Designing a minibinder against a DUF1883 domain-containing protein

The surface this binder covers is a stretch of beta strand and its neighbouring loops on a DUF1883 domain-containing protein from Amycolatopsis. It offers exposed backbone for hydrogen bonding, tyrosine and methionine side chains for packing, and charges from arginines and a glutamate.

The target sequence is: MEASVFDLGKVRRDAVVTIRLDAMANVRLLTAVNFQAYRRRQYYRMHGGVATAPMFKIHIPANAHWFLVIDVEGLEARPLRPRVSVEPEAAVTTRGPGAPR

The starting binder, 77 residues long, is: SVEFGGYSYFPFTKDNTDEELYEIVKDPIAEDLAEDGIDLDKVEVEFTFLSPNRLVAKVITPSGEIIYYVFRSKEEQ

This is the structural model for those sequences.
């Protein structure tokens, strides 16, 4: 099952990430270091959890470069079209996993 | 903080008790929490399996902050 990856860039502590969802999903908020550990199949630290539609909000816990990963691992798989915003506003870049997604 | 440079596989199965799981994964959790000034002895830890080979430790700090650690028991294909 593919994941939606959002590169949030450098984000200040206490910025609020709003995630709008069409279905239940895992939300993984990761520093860049932990995002690399996640990609390399190593152990990692994350924030977030299981989120339900229509909306999930999470505060950024520290100044860092953050990534947001949204997937349905271990859940009833359904198509997702997540929409992500950050306040105070920052550039949000979607990073696709590639062709099979 | 996160380990650099290598794979980190842990010797758990879904049949392990919570006490066994804690003993298997407590050292990397304690090390990371110490970077934030958090004493492992002061947190609550709950375990959930995302899959047979992926373990989530949900850590609840004294301040009520929730931190998750995700561990793998073997390389997935």
């Amino acid at each position: 099952m593919e994941a939606s990856v959002f590169d949030l860039g450098k984000v200040r502590r206490d910025a609020v990430v709003t995630i709008r969802l069409d279905a239940m999903a895992n939300v993984r908020l990761l520093t860049a270091v932990n995002f690399q550990a996640y990609r390399r199949r190593q152990y990692y630290r994350m924030h977030g959890g299981v989120a339900t539609a229509p909306m999930f909000k999470i505060h950024i816990p520290a100044n860092a470069h953050w990534f947001l990963v949204i997937d349905v691992e271990g859940l009833e798989a359904r198509p997702l079209r997540p929409r992500v915003s950050v306040e105070p506003e920052a550039a949000v870049t979607t990073r696709g996993p590639g062709a099979p997604r | 903080s996160v380990e650099f440079g290598g794979y980190s596989y842990f010797p758990f199965t879904k049949d392990n008790t919570d006490e066994e799981l804690y003993e298997i994964v407590k050292d990397p959790i304690a090390e990371d929490l110490a970077e934030d000034g958090i004493d492992l002895d002061k947190v609550e830890v709950e375990f959930t399996f995302l899959s047979p080979n992926r373990l989530v430790a949900k850590v609840i700090t004294p301040s009520g902050e929730i931190i998750y650690y995700v561990f793998r028991s073997k390389e997935e294909q």

All structures here are computed models, and the binding outcomes are predictions drawn from them, not measurements.

At the start, the binder's third strand pairs with the target's backbone at Tyr44 and Met46. Nearby binder side chains gather around the target's Tyr43 and Arg45, and binder Arg54 forms a salt bridge with target Glu73. Each design adds one mutation to the baseline, the best design so far, and is compared with it.

What happens with S51K, which replaces a serine on the binder's first strand with lysine?

Result: S51K is predicted to be beneficial and joins the baseline. Ser51 has no consistent contact with the target, while the longer Lys51 just reaches target Glu73. So light a touch explains little, but attraction between the opposite charges may help even without close packing.

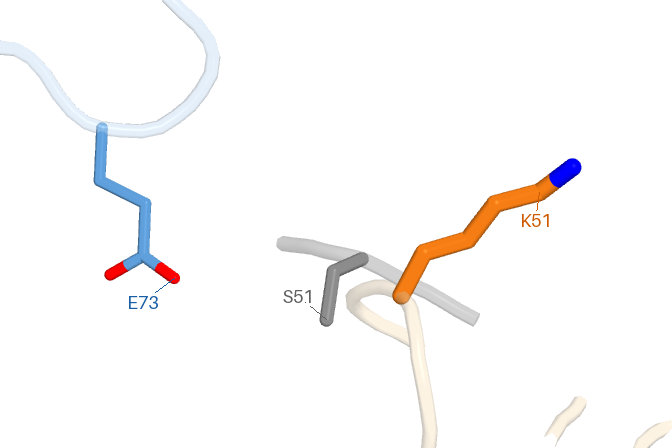
The S51K site, with the old side chain in gray, the new one in orange and target Glu73 in blue. Each close-up shows one of several predicted models, with close polar atoms joined by dashes; the discussion ignores those that don't recur across predictions.

How does the design fare with V70I, which adds one carbon to a side chain on the third strand?

Result: The calculation strongly disfavors V70I. Binder Val70 makes a backbone hydrogen bond with target Tyr44 and rests against that residue. With isoleucine, no reliable complex emerges. Both amino acids suit a strand, so the likely problem is a lack of room where the two proteins pair.

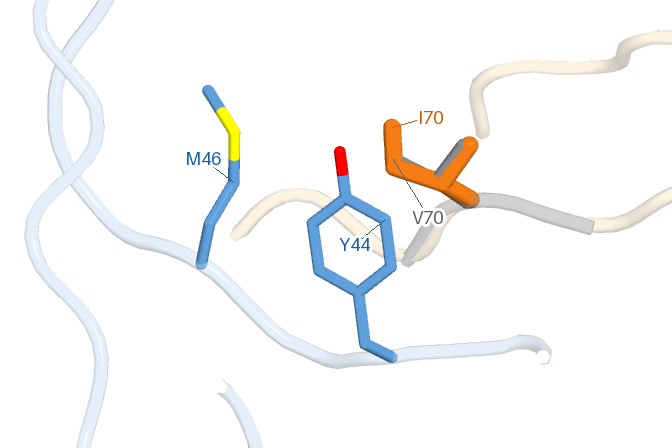
The V70I mutation beside target Tyr44 and Met46.

What does D32I do, exchanging an acid on the binder's first helix for a branched hydrocarbon?

Result: D32I is predicted to be highly deleterious. Binder Asp32 forms a salt bridge with target Arg45, and the variant cannot be placed on the target with confidence. Isoleucine has no charge to offer the arginine, which suggests that the salt bridge helps hold the binder in position.

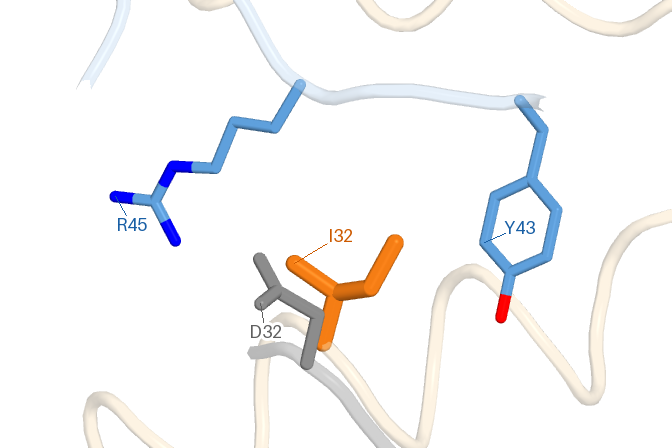
D32I laid onto the baseline's pose, with target Tyr43 and Arg45.

How does one ring compare with another in F71H, on the third strand?

Result: F71H is heavily disfavored by the calculation. Binder Phe71 lies against target Tyr43, whereas the histidine variant has no convincing bound arrangement. Histidine is smaller and more polar, and probably cannot supply the same hydrophobic surface.

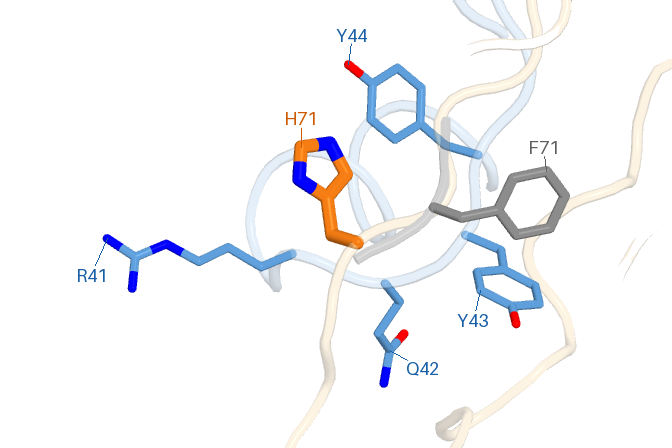
The F71H mutation with target Arg41, Gln42, Tyr43 and Tyr44.

What follows from F4W, which enlarges a ring in the loop near the binder's N terminus?

Result: The predicted effect of F4W is severely deleterious. In the baseline, binder Phe4 also leans on target Tyr43. With tryptophan, the binder's placement becomes uncertain, perhaps because the double ring does not fit among the other side chains around that tyrosine.

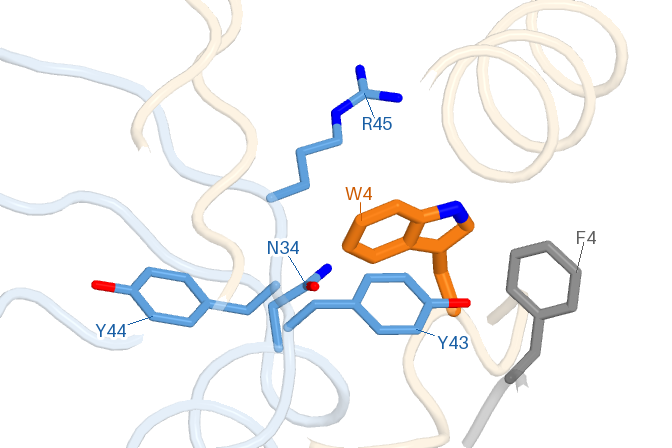
F4W laid onto the baseline's pose, with target Asn34, Tyr43, Tyr44 and Arg45.

What is the effect of K51N, which puts a neutral amide on the first strand?

Result: K51N is disfavored by the calculation, so lysine stays. Both side chains only graze target Glu73, but elsewhere binder Gly6 loses a backbone hydrogen bond to target Gln42. That loss, the missing positive charge, or both could account for the decline.

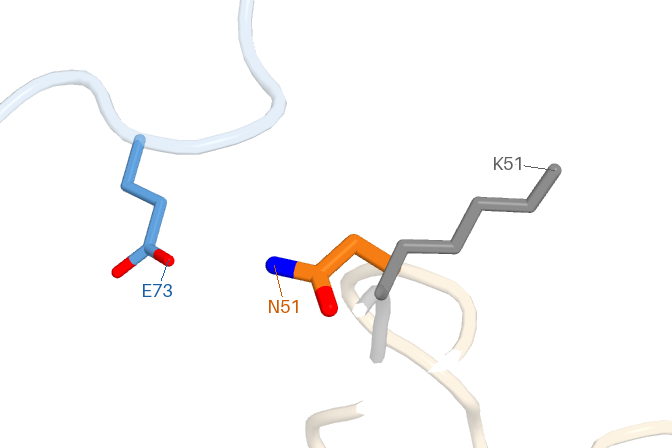
The K51N mutation near target Glu73.

How does leucine serve on the first helix, in D32L?

Result: D32L is predicted to be strongly deleterious. The mutation removes the binder aspartate that pairs with target Arg45, and no trustworthy complex is found. Leucine generally suits a helix better than isoleucine does, so their shared outcome points to the lost charge more than to side-chain shape.

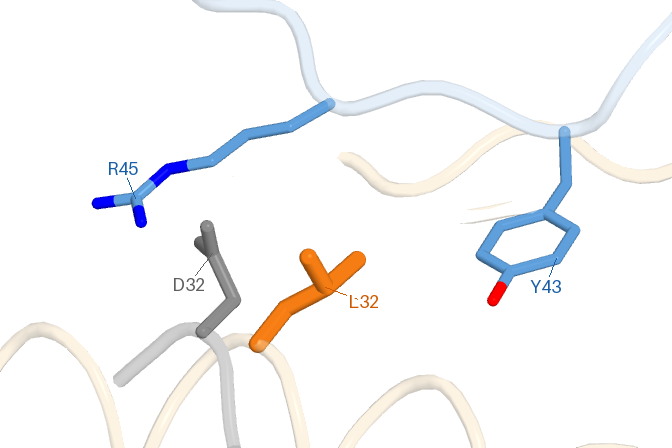
The D32L mutation with target Tyr43 and Arg45.

What comes of Y68W, a change from tyrosine to tryptophan on the third strand?

Result: The calculation disfavors Y68W by a wide margin. Binder Tyr68 joins target Met46 through a backbone hydrogen bond and also packs against it. The tryptophan variant yields no dependable pose. Its backbone could in principle make the same bond, so the broader ring is the likely obstacle.

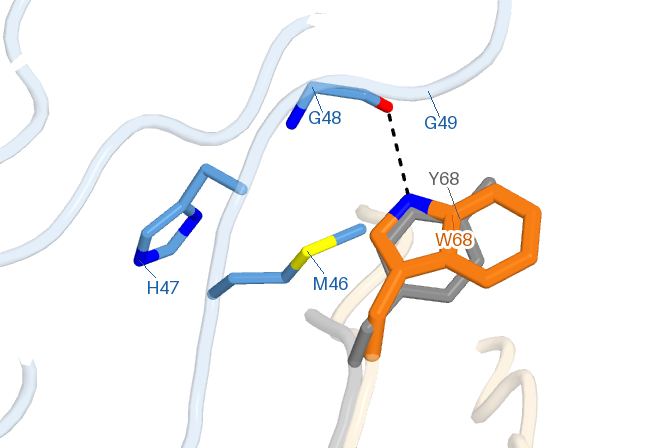
The Y68W mutation alongside target Met46, His47, Gly48 and Gly49.

What happens when V2N places a polar side chain near the binder's N terminus?

Result: V2N is favored by the calculation and is carried forward with S51K. Val2 has no lasting contact with the target, but Asn2 hydrogen-bonds to target Asn34 and nestles against Asn34, Ala37 and Tyr43. An amide can donate and accept hydrogen bonds, which valine's side chain cannot. Binder Lys51 also gains a salt bridge with target Glu73 in this model, so the benefit may come from either site.

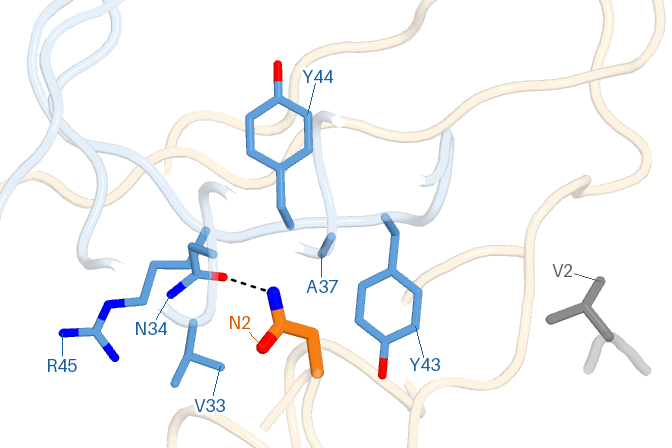
V2N with the old binder laid onto the new pose, among target residues including Asn34, Ala37 and Tyr43.

How does the design respond to F10A, which exchanges a ring in a binder loop for a methyl group?

Result: F10A is predicted to be very deleterious. Binder Phe10 belongs to the group packed around target Tyr43, and without its ring the complex is no longer modelled with confidence. Alanine presumably leaves a gap in that packing.

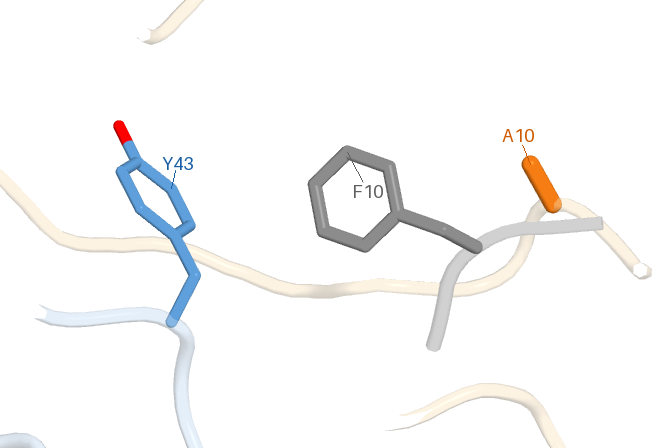
F10A laid onto the baseline's pose, with target Tyr43.

What about Y68I, which puts a beta-branched residue on the third strand?

Result: Y68I is strongly disfavored by the calculation. Binder Ile68 keeps both the backbone hydrogen bond and the packing with target Met46, but lacks the tyrosine's contact with target Gly48. Glycine leaves the backbone exposed, giving a flat ring somewhere to lie. Taken with Y68W, this suggests that tyrosine has a fitting size and shape for the spot.

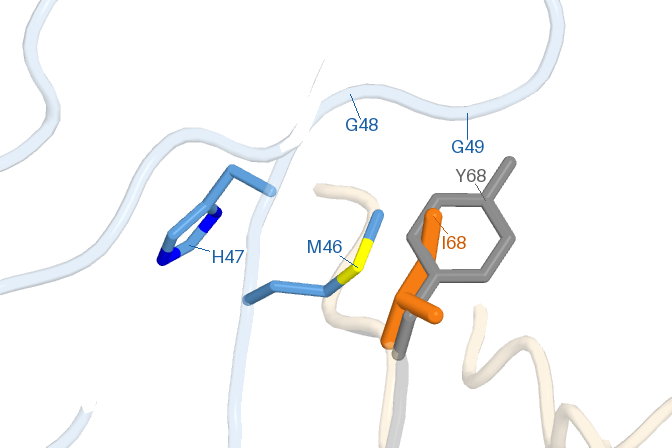
The Y68I mutation alongside target Met46, His47, Gly48 and Gly49.

What does Y7F change, by removing a hydroxyl from the binder's N-terminal loop?

Result: Y7F has a large deleterious effect in the prediction. Binder Tyr7 sits against target Tyr43, whereas Phe7 meets target Gln42 and the whole binder shifts. Binder Ser1 and Asn2 gain backbone hydrogen bonds to target Arg45 and Thr31, respectively. However, binder Pro28 leaves target Tyr43, and binder Lys51 and Arg54 both lose their salt bridges with target Glu73. The new contacts apparently do not repay those losses, although the contacts do not reveal why the hydroxyl matters.

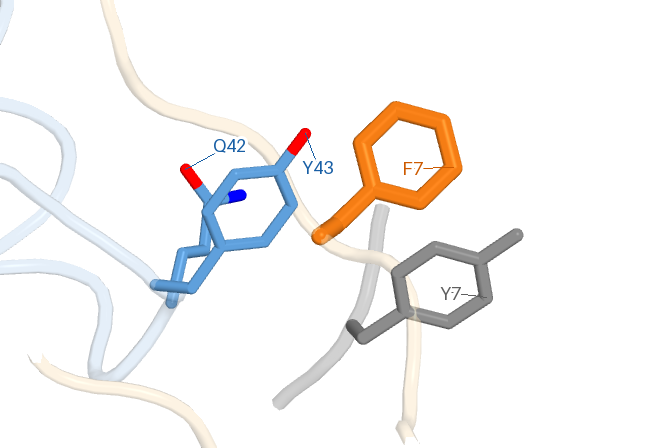
The Y7F mutation with target Gln42 and Tyr43.

How does G5F fare, adding an aromatic side chain to the same loop?

Result: The calculation sharply disfavors G5F. Binder Gly5 makes no regular contact with the target, and Phe5 merely brushes target Arg40. These contacts do not explain the outcome. One possibility is that the loop needs the backbone freedom of glycine.

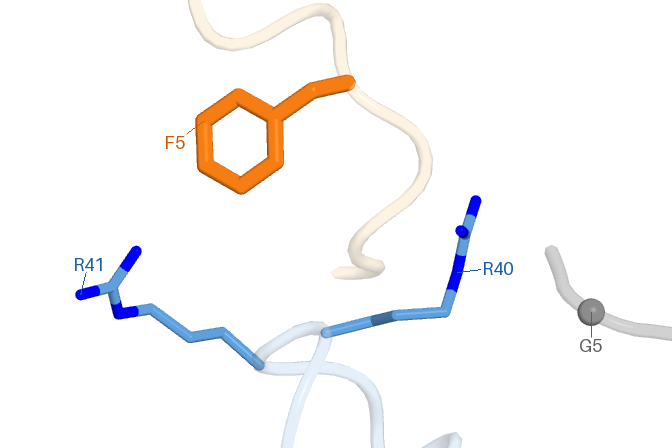
G5F with the old binder laid onto the new pose, near target Arg40 and Arg41.

What does K51N do now that the baseline includes Asn2?

Result: K51N is again predicted to be deleterious. Here binder Lys51 both packs against target Glu73 and forms a salt bridge with it, while Asn51 keeps no stable contact. The amide seems to lack the reach and charge for this job.

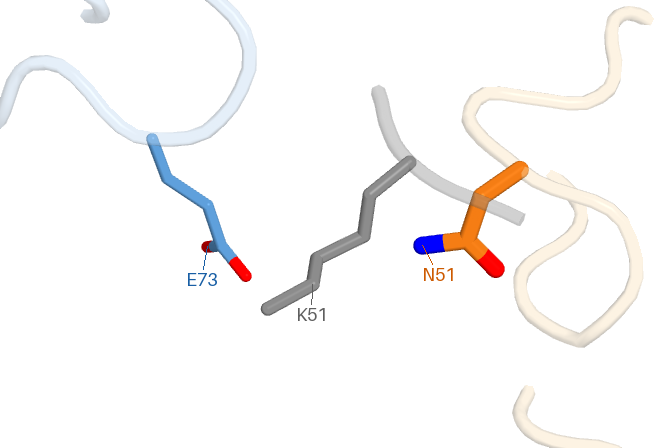
K51N in the binder carrying Asn2, with target Glu73.

What happens with R54V, which trades an arginine on the second strand for a small hydrophobic residue?

Result: R54V is predicted to be strongly beneficial, and the baseline now carries it with V2N and S51K. Binder Arg54 forms a salt bridge with target Glu73, which Val54 hardly touches. Binder Lys51 loses its salt bridge too, yet binder Arg72 gains one with the same glutamate. Removing Arg54 may relieve a crowd of positive charges and admit a better-placed partner, and valine's preference for strands may also help. A salt bridge seen in a model is therefore not always worth keeping.

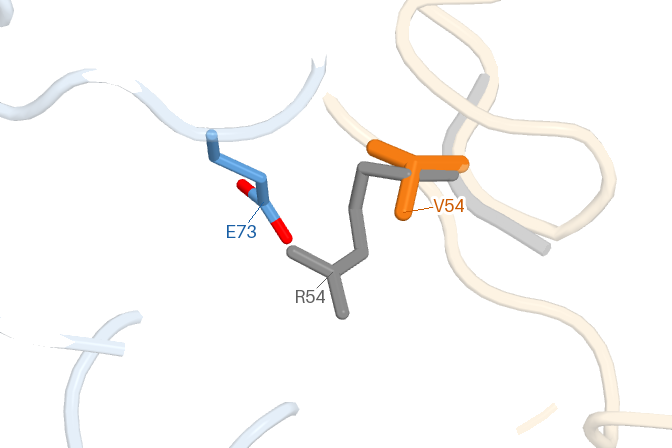
The R54V mutation near target Glu73.

What is the effect of E65N, which swaps an acid on the third strand for a shorter amide?

Result: E65N is greatly disfavored by the calculation. Binder Glu65 only skims target Arg45, His47 and Pro61, and Asn65 has no persistent contact. The penalty is large for such light contacts, so the negative charge near target Arg45 may matter more than the packing does.

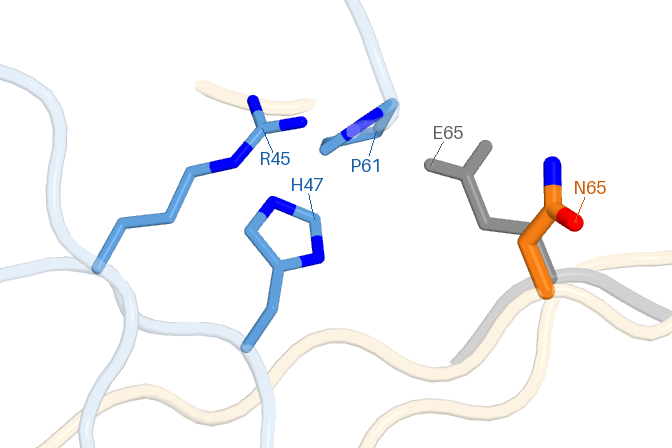
The E65N mutation with target Arg45, His47 and Pro61.

How does K51N play out with Val54 in place and Lys51 no longer in a salt bridge?

Result: This time K51N is predicted to be highly deleterious. Binder Lys51 lies against target Glu73 and Gly74, while Asn51 makes only glancing contact with Glu73. The salt bridge from binder Arg72 to that glutamate also disappears. The long lysine may help position the target loop for Arg72, which would explain why the same mutation costs more in this baseline.

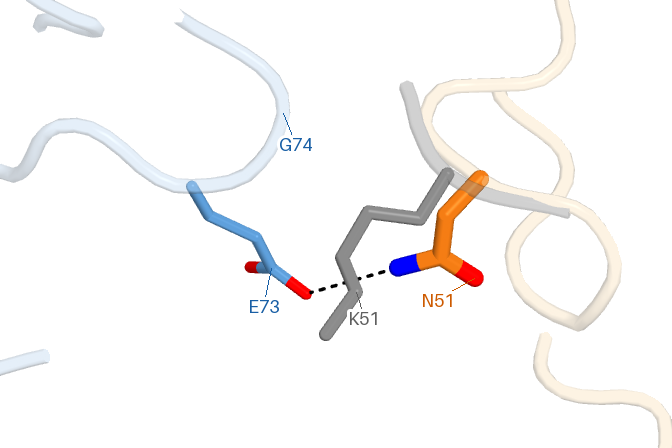
K51N in the binder carrying Val54, with target Glu73 and Gly74.

What does histidine do at the same position, in K51H?

Result: The calculation strongly disfavors K51H. Binder His51 hydrogen-bonds to target Glu73 and packs against it, but lacks the lysine's contact with target Gly74. Binder Arg72 again loses its salt bridge, and binder Tyr68 loses contact with target His47. Like serine and asparagine, histidine is shorter than lysine and usually uncharged, and a local hydrogen bond does not appear to compensate.

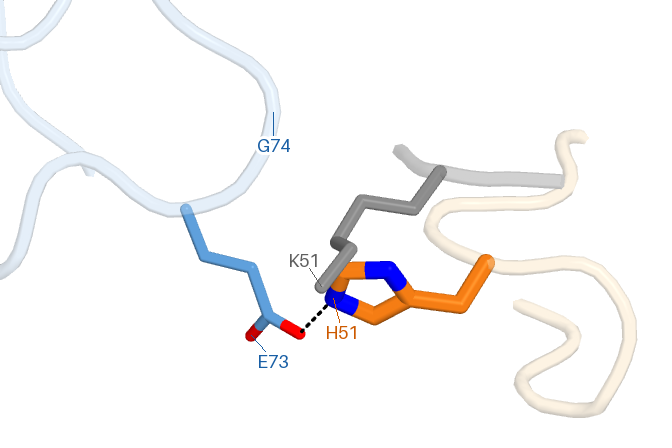
The K51H mutation with target Glu73 and Gly74.

The best design overall carries V2N, S51K and R54V. It is strongly favored over the starting binder by the calculation, and its interface is modelled with confidence.

Its sequence is: SNEFGGYSYFPFTKDNTDEELYEIVKDPIAEDLAEDGIDLDKVEVEFTFLKPNVLVAKVITPSGEIIYYVFRSKEEQ

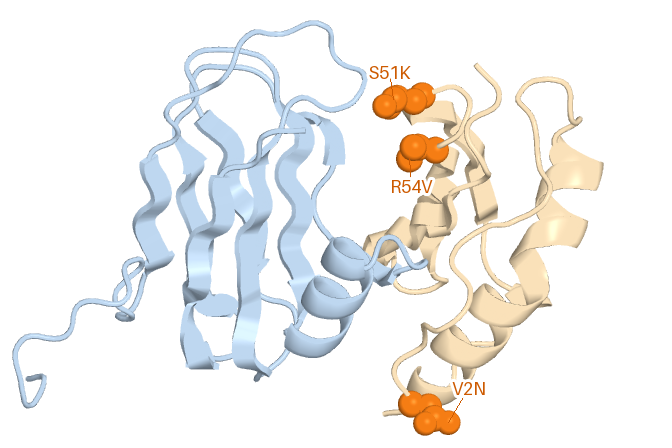
The whole final complex, with the target in pale blue, the binder in pale orange and the side chains that differ from the start as orange spheres.

What does this target want from a binder? The predictions favor a paired strand at the centre, with binder Tyr68 and Val70 bonded to the backbone of target Met46 and Tyr44. Tyrosine is preferred to tryptophan or isoleucine at binder position 68, and valine to isoleucine at 70. Around target Tyr43, they favor hydrophobic rings from binder Phe10, Pro28 and Phe71. Target Arg45 is met by the negative charges of binder Asp32 and Asp36, with Ile67 and Tyr69 packed against it and Glu65 best retained nearby. Of these, Pro28, Asp36, Ile67 and Tyr69 are never varied, so their roles rest on modelled contacts alone.

Near target Glu73, the favored combination on the binder is a long, positive lysine at 51 and a small valine at 54, with Arg72 supplying the salt bridge. At binder position 2, polar asparagine is preferred to valine. The predictions argue against removing the binder's acids at 32 and 65, giving up its phenylalanines at 10 and 71, or putting a shorter, neutral residue at 51. They also advise caution at binder Phe4, Gly5 and Tyr7, in a loop where even the loss of a hydroxyl moves the modelled binder.